# Editing an antibody Fv against a Streptomyces peptidoglycan binding-like domain

The starting design was an antibody Fv directed at a peptidoglycan binding-like domain-containing protein from Streptomyces. It had no reliably defined position on the target, so none of its residues could be assigned a contact. All structures and outcomes here were computed, and none was tested experimentally.

Target sequence: MNPCDDYAAVETAAGTVWLPVCSGTDTTCELRWEHQGPEHKSPAALALQVSLNQCYNQGLTEDGYFGPVTEAALKRVQAQIGAFVDGVYGPFTRDAMLHAGTWGDERIRYNGPGGT

Starting design: VH: EVQLQESGPSLVKPSQTLSLTCSVTGDSFRDGQDSWIRKFPGNKLEYMGYIDFDGDTGYHPSLKSRISITRDTSKNQYYLQLNSVTTEDTATYYCARRTNQYWGQGTSVTVSS VL: DIVLTQSPATLSVTPGDSVSLSCRASQSVSIYLHWYQQKSHESPRLLIKYAFFRISGIPSRFSGSGSGTDFTLSINSVETEDFGMYFCQQLYDDPHTFGGGTKLEIK

The predicted pose of the binder on its target:
């Protein structure tokens, strides 16, 4: 599975959601510790951190770095939502969690490509 | 509920050291950056510097020779020390937490003879 | 240092008008740009983080857009409580510099 390296606005029936993507618009990608590149600023990791904070009150520094603190927060959220607790953001966790919308009160579920 | 409060002198003489305290309630220091920002007369904002969770600091280059930001996590406080002040350091000083998400009320500091 | 240039310096409008405030960076800051409002005698208030994420509790008439070097804060149908100073800040590179501000005032 390709690593997420960017973010994109995705329209859903519930509103516009900002998701980690690869290859411009592909939401089928993953974020994990092993994909941490030499740069600290990842738009994909930032989008995940914003969602973890907005939707699950994780209190992360939104620095765009997928590190041990972000991994730990993701594991807590995975346990809370009934996903596999591996600290890896992928399509299963993507579909199981709520994501931050463009507006600060929005908490939006993305039901995968072709979903609503 | 997160609250930040700046405290310190409102008047400092030129060449002296300005020392300010930021006291935080309703939030434990866990991660992110705790910072100091000042607003000059004329509505110009300057990011002075930060201290992060690991204790690493970063300072505005123009202040680097005379600024120090420190903390006491047991008191949930962090501090600004600005040495050798001049009248150009007259400003309202703000502390902020979690990368400028939460702000204190600000404290006005005048540098004057 | 990354320089942020805000324009216009002053924007005079009537309540109900829609406005756009510009912030331009001297180099790319990706999406690492915040927008703040500051009214007289108040602390800055974070409105928009990372170019387009509106902070919870901020009215829906505020929105942000842009990436790289050109950013816009939009206010749809200005209300009387919106008058004051607006600042952008980049968080891409140290020091996290601010723009010079735009004053939104009643016409």
């Amino acid at each position: 599975m390709n690593p997420c390296d960017d973010y994109a606005a995705v329209e859903t029936a519930a509103g516009t959601v900002w998701l980690p993507v690869c290859s411009g618009t592909d939401t089928t990608c993953e974020l994990r510790w092993e994909h941490q590149g030499p740069e600290h600023k990842s738009p994909a990791a930032l989008a995940l951190q914003v969602s973890l904070n907005q939707c699950y009150n994780q209190g992360l520094t939104e620095d765009g770095y997928f590190g041990p603190v972000t991994e730990a927060a993701l594991k807590r959220v995975q346990a809370q939502i009934g996903a596999f607790v591996d600290g890896v953001y992928g399509p299963f966790t993507r579909d199981a969690m709520l994501h931050a919308g463009t507006w600060g009160d929005e908490r939006i579920r993305y039901n995968g490509p072709g979903g609503t | 509920e997160v609250q930040l409060q700046e405290s310190g002198p409102s008047l400092v003489k030129p060449s002296q050291t300005l020392s300010l305290t930021c006291s935080v309630t309703g939030d434990s220091f866990r991660d992110g950056q705790d910072s100091w920002i000042r607003k000059f007369p004329g509505n110009k904002l300057e990011y002075m510097g930060y201290i992060d969770f690991d204790g690493d600091t970063g300072y505005h280059p123009s202040l680097k020779s005379r600024i120090s930001i420190t903390r006491d996590t047991s008191k949930n406080q962090y501090y600004l020390q600005l040495n050798s002040v001049t009248t150009e350091d007259t400003a309202t000083y703000y502390c902020a937490r979690r990368t400028n998400q939460y702000w204190g009320q600000g404290t006005s500091v005048t540098v004057s003879s | 240092d990354i320089v942020l240039t805000q324009s216009p310096a002053t924007l005079s409008v009537t309540p109900g008008d829609s406005v756009s405030l510009s912030c331009r960076a001297s180099q790319s800051v990706s999406i690492y740009l915040h927008w703040y409002q500051q009214k007289s005698h108040e602390s800055p208030r974070l409105l928009i983080k990372y170019a387009f994420f509106r902070i919870s509790g901020i009215p829906s008439r505020f929105s942000g857009s842009g990436s790289g070097t050109d950013f816009t804060l939009s206010i749809n149908s200005v209300e009387t409580e919106d008058f004051g100073m607006y600042f952008c800040q980049q968080l891409y590179d140290d020091p996290h510099t601010f723009g010079g501000g735009t004053k939104l005032e009643i016409k």

Binder residues are marked VH or VL and numbered sequentially along each chain. Each candidate was made from the template, the best design so far, and compared with it.

## The VL loops and their VH neighbours

Candidate 1 combined VL p.Tyr32Val in CDR-L1 with VL p.Tyr50Lys and p.Phe53Asp in CDR-L2, replacing aromatics that had no known partners. It was predicted to bind more weakly, and its position remained uncertain. Losing broad ring surfaces may have left less to pack against the target.

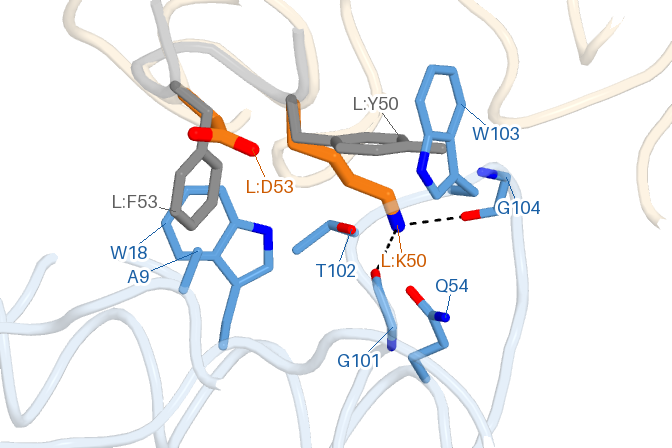
VL p.Tyr50Lys and p.Phe53Asp are shown with target Trp18, Gln54 and Trp103, the old binder laid onto the new pose (old side chains gray, new ones orange, target residues blue). Only one of the repeated predictions is pictured each time, with dashes for its possible hydrogen bonds; a bond that most other predictions lack is treated as absent in the text.

Candidate 2 carried VH p.Gly32Ser in CDR-H1, VL p.Phe53Asn, and VL p.Leu91His in CDR-L3, all at sites without assigned contacts. Computed binding went down. Every replacement was more polar, but no dependable pose emerged to show which mattered.

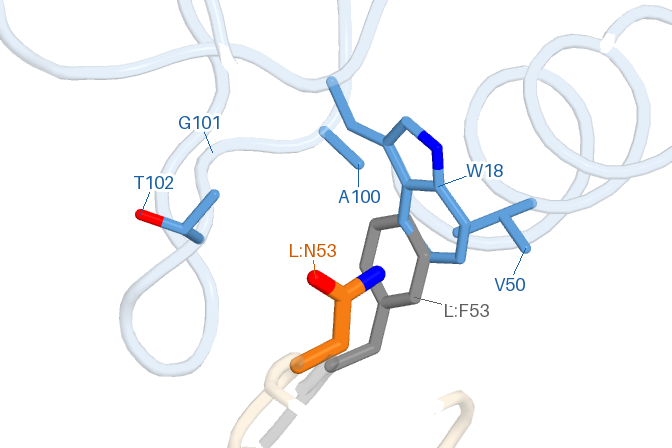
VL p.Phe53Asn is shown with target Trp18, Val50 and Thr102.

In candidate 3, VL p.Tyr50Leu, p.Arg54Tyr and p.Tyr92Lys changed CDR-L2 and CDR-L3 residues whose partners were unknown. Predicted affinity was lower, and the Fv still did not settle. One ring was added while two were removed, and their effects could not be separated.

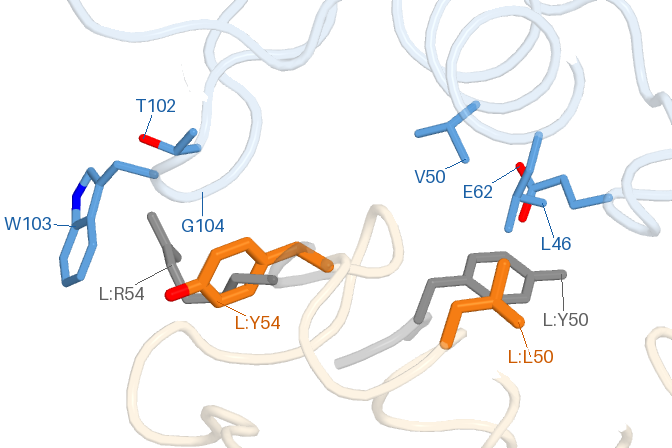
VL p.Tyr50Leu and p.Arg54Tyr are shown with target Leu46, Glu62 and Trp103.

Candidate 4 placed aliphatic side chains at other positions lacking defined contacts, through VL p.Phe53Ile, p.Ser56Ile and p.Leu91Met. It was expected to be a weaker binder. Its placement stayed unclear, suggesting that hydrophobic side chains alone were not enough to anchor it.

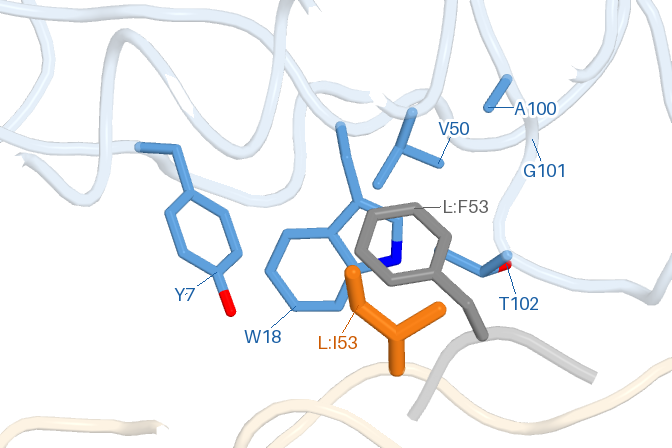
VL p.Phe53Ile is shown with target Tyr7, Trp18 and Val50.

## Aromatic and charged positions in VH and VL

Candidate 5 made one edit, VH p.Phe29Tyr, adding a hydroxyl to a CDR-H1 ring with no established partner. Predicted binding was essentially unchanged. The pose remained unresolved, and the starting design stayed as the template.

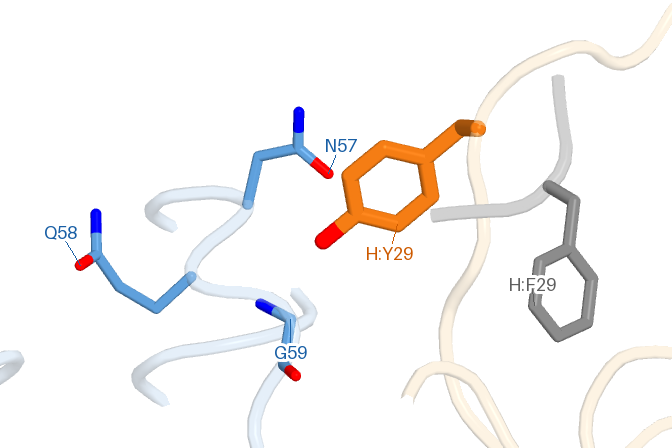
VH p.Phe29Tyr is shown with target Asn57, Gln58 and Gly59, the old binder laid onto the new pose.

VL p.Tyr32Glu, the sole edit in candidate 6, exchanged a ring of unknown contacts for an acid. Computed binding fell. Although no reliable pose explained why, the isolated change suggested that this position suited an aromatic surface better than a carboxylate, which is costly to bury.

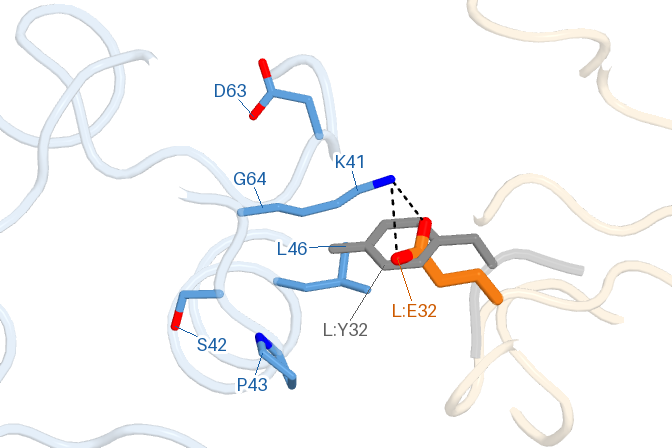
VL p.Tyr32Glu is shown with target Lys41, Leu46 and Asp63.

Candidate 7 joined VH p.Arg98Ser in CDR-H3 to VL p.Tyr50Asp and p.Phe53Tyr, again without prior contacts to go on. The combination was predicted to bind more weakly and remained poorly placed. A more negative binding surface might have suited this acidic target badly, though the lost VL Tyr50 ring was another possible cause.

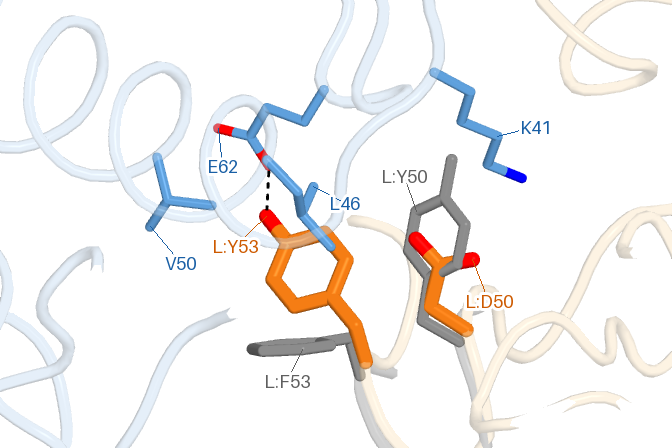
VL p.Tyr50Asp and p.Phe53Tyr are shown with target Lys41, Leu46, Val50 and Glu62, the old binder laid onto the new pose.

## CDR-H1 together with the VL loops

Candidate 8 comprised VH p.Arg30His, VH p.Gly32Ser and VL p.Tyr92Phe, none at a site with a known partner. Predicted affinity stayed about level. The changes appeared tolerable together, but they did not fix the Fv in place and were not kept.

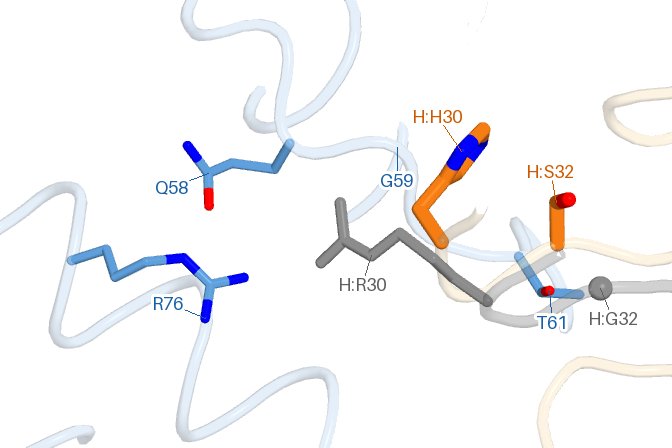
VH p.Gly32Ser and p.Arg30His are shown with target Gln58, Gly59, Thr61 and Arg76.

For candidate 9, VH p.Gly32Thr accompanied VL p.Phe52Ser and p.Ile55Met, where the old residues likewise had no assigned contacts. Predicted binding was reduced. With the pose still in doubt, the loss could not be traced to any one edit.

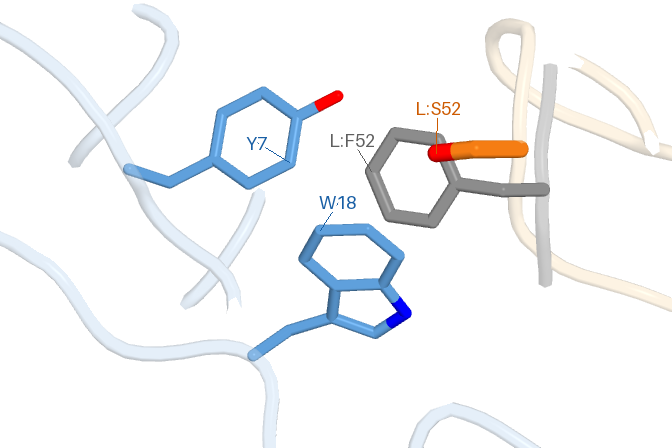
VL p.Phe52Ser is shown with target Tyr7 and Trp18.

Candidate 10 brought together VH p.Asp31Val, VL p.Ser30Leu and VL p.Arg54Thr, replacing polar residues whose partners were undefined. It was expected to be a weaker binder. No trustworthy interface appeared, so there were no contacts to explain the result.

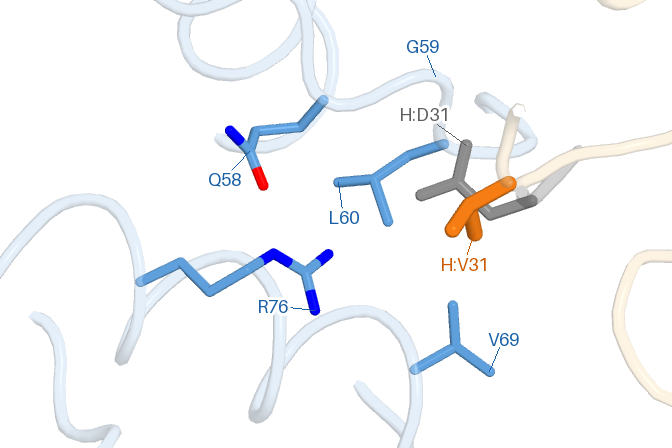
VH p.Asp31Val is shown with target Gly59, Leu60, Val69 and Arg76, the old binder laid onto the new pose.

Candidate 11 applied VH p.Gly32Val, VL p.Tyr32Trp and VL p.Arg54Tyr at positions that also lacked established contacts. It was predicted to bind far more tightly and became the template. The Fv now had a defined pose. VL Trp32 lay against target Lys41, Leu46, Asp63 and Gly64 and hydrogen-bonded to the backbone of target Glu62. VL Tyr54 rested on target Trp103, while its backbone paired with that of target Thr102 and Gly104. VH Val32 only grazed target Gly59.

The two rings plausibly anchored the Fv at separate patches, with the indole offering both a broad face and a hydrogen-bond donor. No edit could take sole credit, however, and VL p.Arg54Tyr had not been enough alongside the other changes in candidate 3.

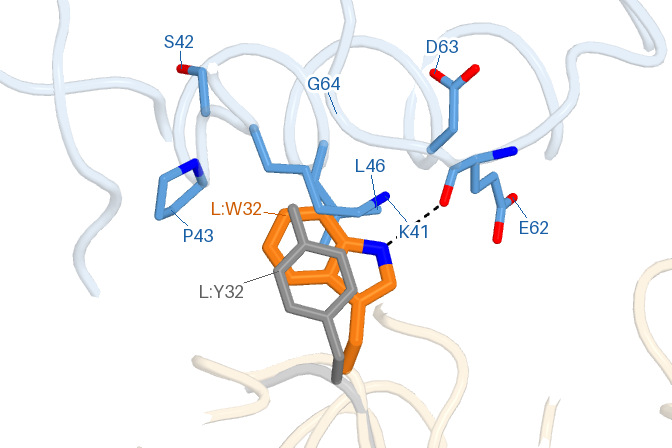
VL p.Tyr32Trp is shown with target Lys41, Leu46, Glu62, Asp63 and Gly64.

## Around target Tyr7 and the Thr102–Gly104 loop

Candidate 12 used VL p.Ile31Val to shorten a CDR-L1 side chain that touched target Tyr7 and Leu46. Computed binding went up, and this became the template. VL Val31 kept only target Tyr7, and a backbone hydrogen bond formed between VL Tyr50 and that residue. Meanwhile, hydrogen bonds disappeared from VH Arg98 to target Asn57, VL Trp32 to target Glu62, and VL Tyr92 to target Lys41. The smaller side chain may have eased the fit, but the contacts did not clearly explain the gain.

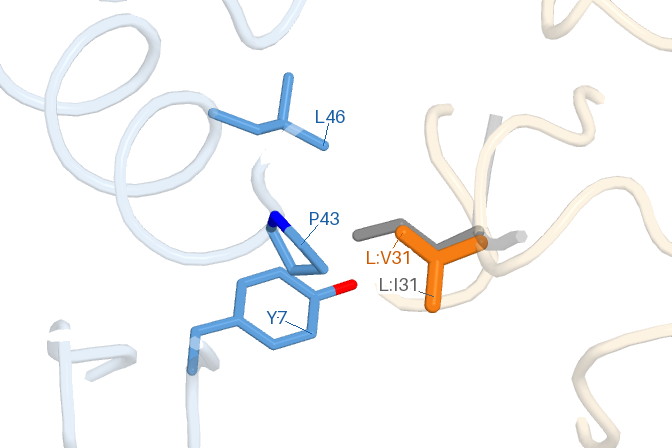
VL p.Ile31Val is shown with target Tyr7, Pro43 and Leu46.

Candidate 13 carried VL p.Tyr54Glu, p.Ser56Thr and p.Tyr92Arg. In the template, VL Tyr54 both packed and paired backbones with the target's Thr102–Gly104 loop, VL Ser56 touched target Gly104, and VL Tyr92 lay against target Lys41. Predicted affinity was much lower, and the defined pose was lost. Removing a ring from target Trp103 and placing a positive charge near target Lys41 were both plausible causes.

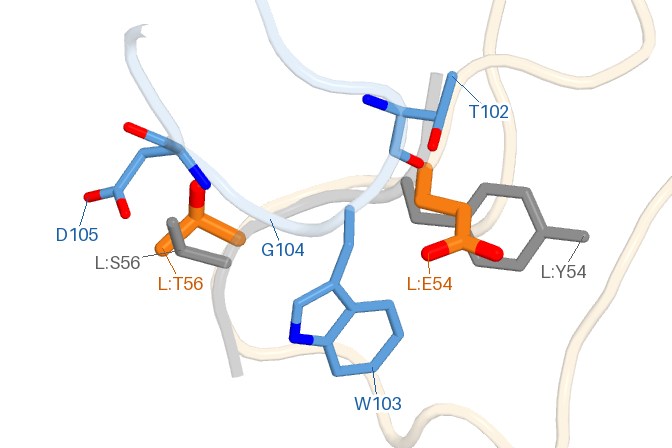
VL p.Tyr54Glu and p.Ser56Thr are shown with target Thr102, Trp103, Gly104 and Asp105.

## The CDR-H1 and CDR-L2 contacts

In candidate 14, VH p.Gln33Leu replaced a residue that just brushed target Thr61. Predicted binding was about the same, and the template was retained. The leucine made no consistent target contact, suggesting that this position contributed little with either side chain.

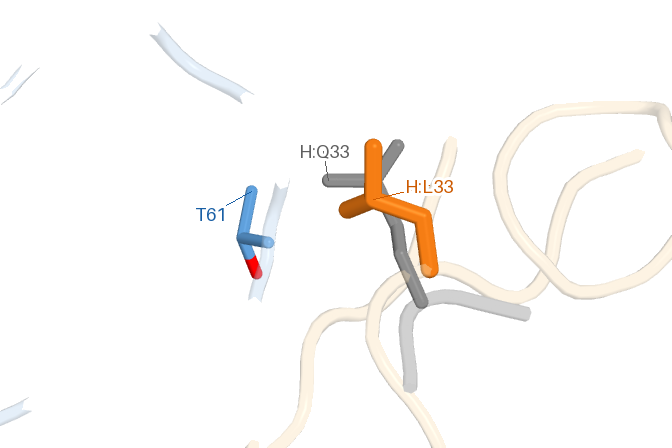
VH p.Gln33Leu is shown with target Thr61.

Candidate 15 combined VH p.Phe29Tyr, VL p.Phe52Ser and VL p.Leu91Phe. VH Phe29 had packed against target Asn57 and Gly59, VL Phe52 had covered target Tyr7 and Trp18, and VL Leu91 had skimmed target Lys41. Computed binding dropped sharply. VH Tyr29 kept only target Gly59, VL Ser52 scarcely reached target Trp18, and VL Phe91 still only skimmed target Lys41. VL Tyr50 lost its hydrogen bond to target Tyr7, and VL Tyr54 lost both packing and backbone pairing with target Thr102. CDR-L2 seemed to have loosened, perhaps through the small serine or crowding by the new CDR-L3 ring.

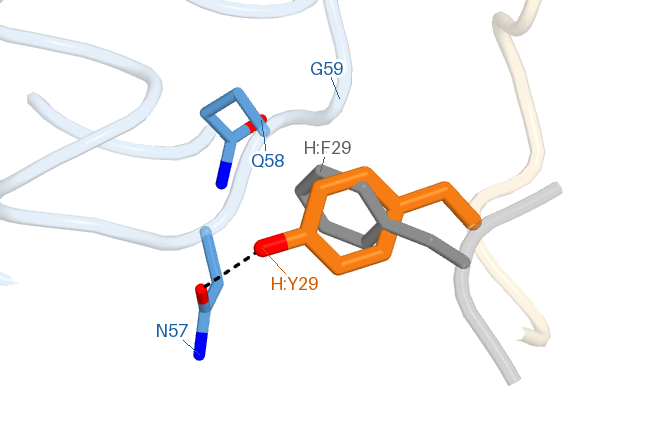
VH p.Phe29Tyr is shown with target Asn57, Gln58 and Gly59.

Candidate 16 made the single edit VL p.Tyr54Ser, removing the ring that lay on target Thr102 and Trp103 above the paired backbones. It was expected to be a much weaker binder. The serine still touched target Trp103 and hydrogen-bonded to the backbone of target Thr102 and Gly104, and VL Ser56 gained a hydrogen bond to target Asp105. Packing on target Thr102 and the backbone-to-backbone pairing were gone, however. The ring probably supplied buried surface and held the loops in register, which the new polar contacts could not make up for.

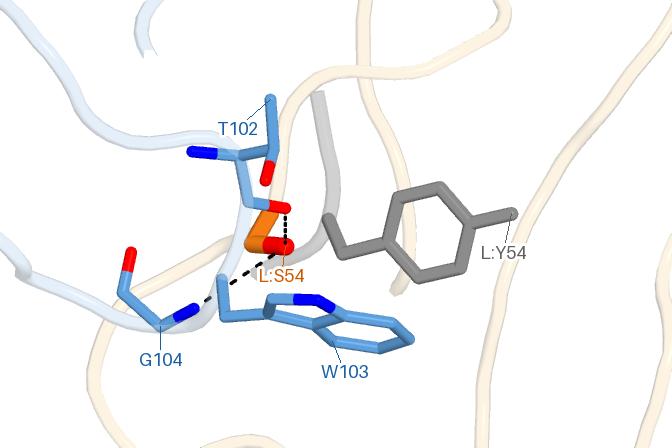
VL p.Tyr54Ser is shown with target Thr102, Trp103 and Gly104.

Candidate 17 combined VH p.Phe29Tyr, VL p.Phe52Thr and VL p.Ile55Met. The template had VH Phe29 on target Asn57 and Gly59, VL Phe52 on target Tyr7 and Trp18, and VL Ile55 in faint contact with target Gly104. Predicted binding was improved, and the edits were kept. VH Tyr29 packed against target Asn57, VL Thr52 packed against target Trp18, and VL Met55 remained marginal. VL Trp32 regained its hydrogen bond to the target Glu62 backbone but left target Pro43. VH Phe53 left target Val69, and VL Tyr50 lost its bond to target Tyr7.

Threonine's methyl group may have preserved packing that serine could not provide in candidate 15. The accompanying edits differed too, so this remained an inference.

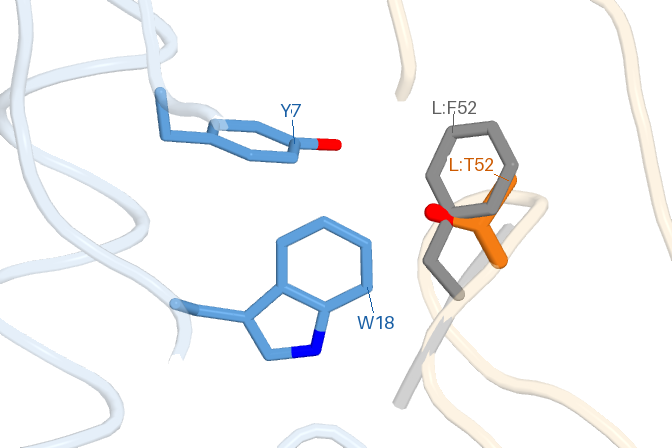
VL p.Phe52Thr is shown with target Tyr7 and Trp18.

## The final design and what the target wants

Candidate 17 was the best design overall, with a confidently modelled interface and far higher predicted affinity than the start. It carried VH p.Phe29Tyr and p.Gly32Val, together with VL p.Ile31Val, p.Tyr32Trp, p.Phe52Thr, p.Arg54Tyr and p.Ile55Met.

Final design: VH: EVQLQESGPSLVKPSQTLSLTCSVTGDSYRDVQDSWIRKFPGNKLEYMGYIDFDGDTGYHPSLKSRISITRDTSKNQYYLQLNSVTTEDTATYYCARRTNQYWGQGTSVTVSS VL: DIVLTQSPATLSVTPGDSVSLSCRASQSVSVWLHWYQQKSHESPRLLIKYATFYMSGIPSRFSGSGSGTDFTLSINSVETEDFGMYFCQQLYDDPHTFGGGTKLEIK

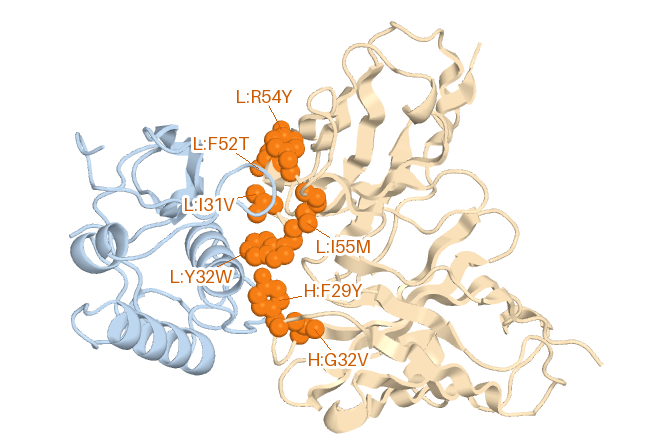
The whole final complex is shown with the target pale blue, the binder pale orange and the side chains that differ from the start as orange spheres.

The predictions favored an interface carried mainly by VL aromatics. The clearest preference was for tyrosine at VL 54, lying on target Trp103 with its backbone paired to target Thr102 and Gly104. Tryptophan at VL 32 covered the patch around target Lys41, Leu46 and Glu62–Gly64. Among the original rings, VL Tyr50 packed against target Leu46 and Val50 and hydrogen-bonded to target Glu62, VL Phe53 met target Tyr7, Trp18 and Val50, and VL Tyr92 rested on target Lys41.

Around these rings, the predictions favored valine over isoleucine at VL 31, beside target Tyr7, and accommodated threonine at VL 52, against target Trp18. VL Ser56 on target Gly104 and VH Tyr29 on target Asn57 completed the edges.

The changes to avoid, by these predictions, were serine at VL 54 and glutamate at VL 32, each unfavorable on its own. Every candidate that put serine at VL 52, or a nonaromatic residue at VL 50, 53 or 92, also had lower computed binding, although those edits were only tried in combination.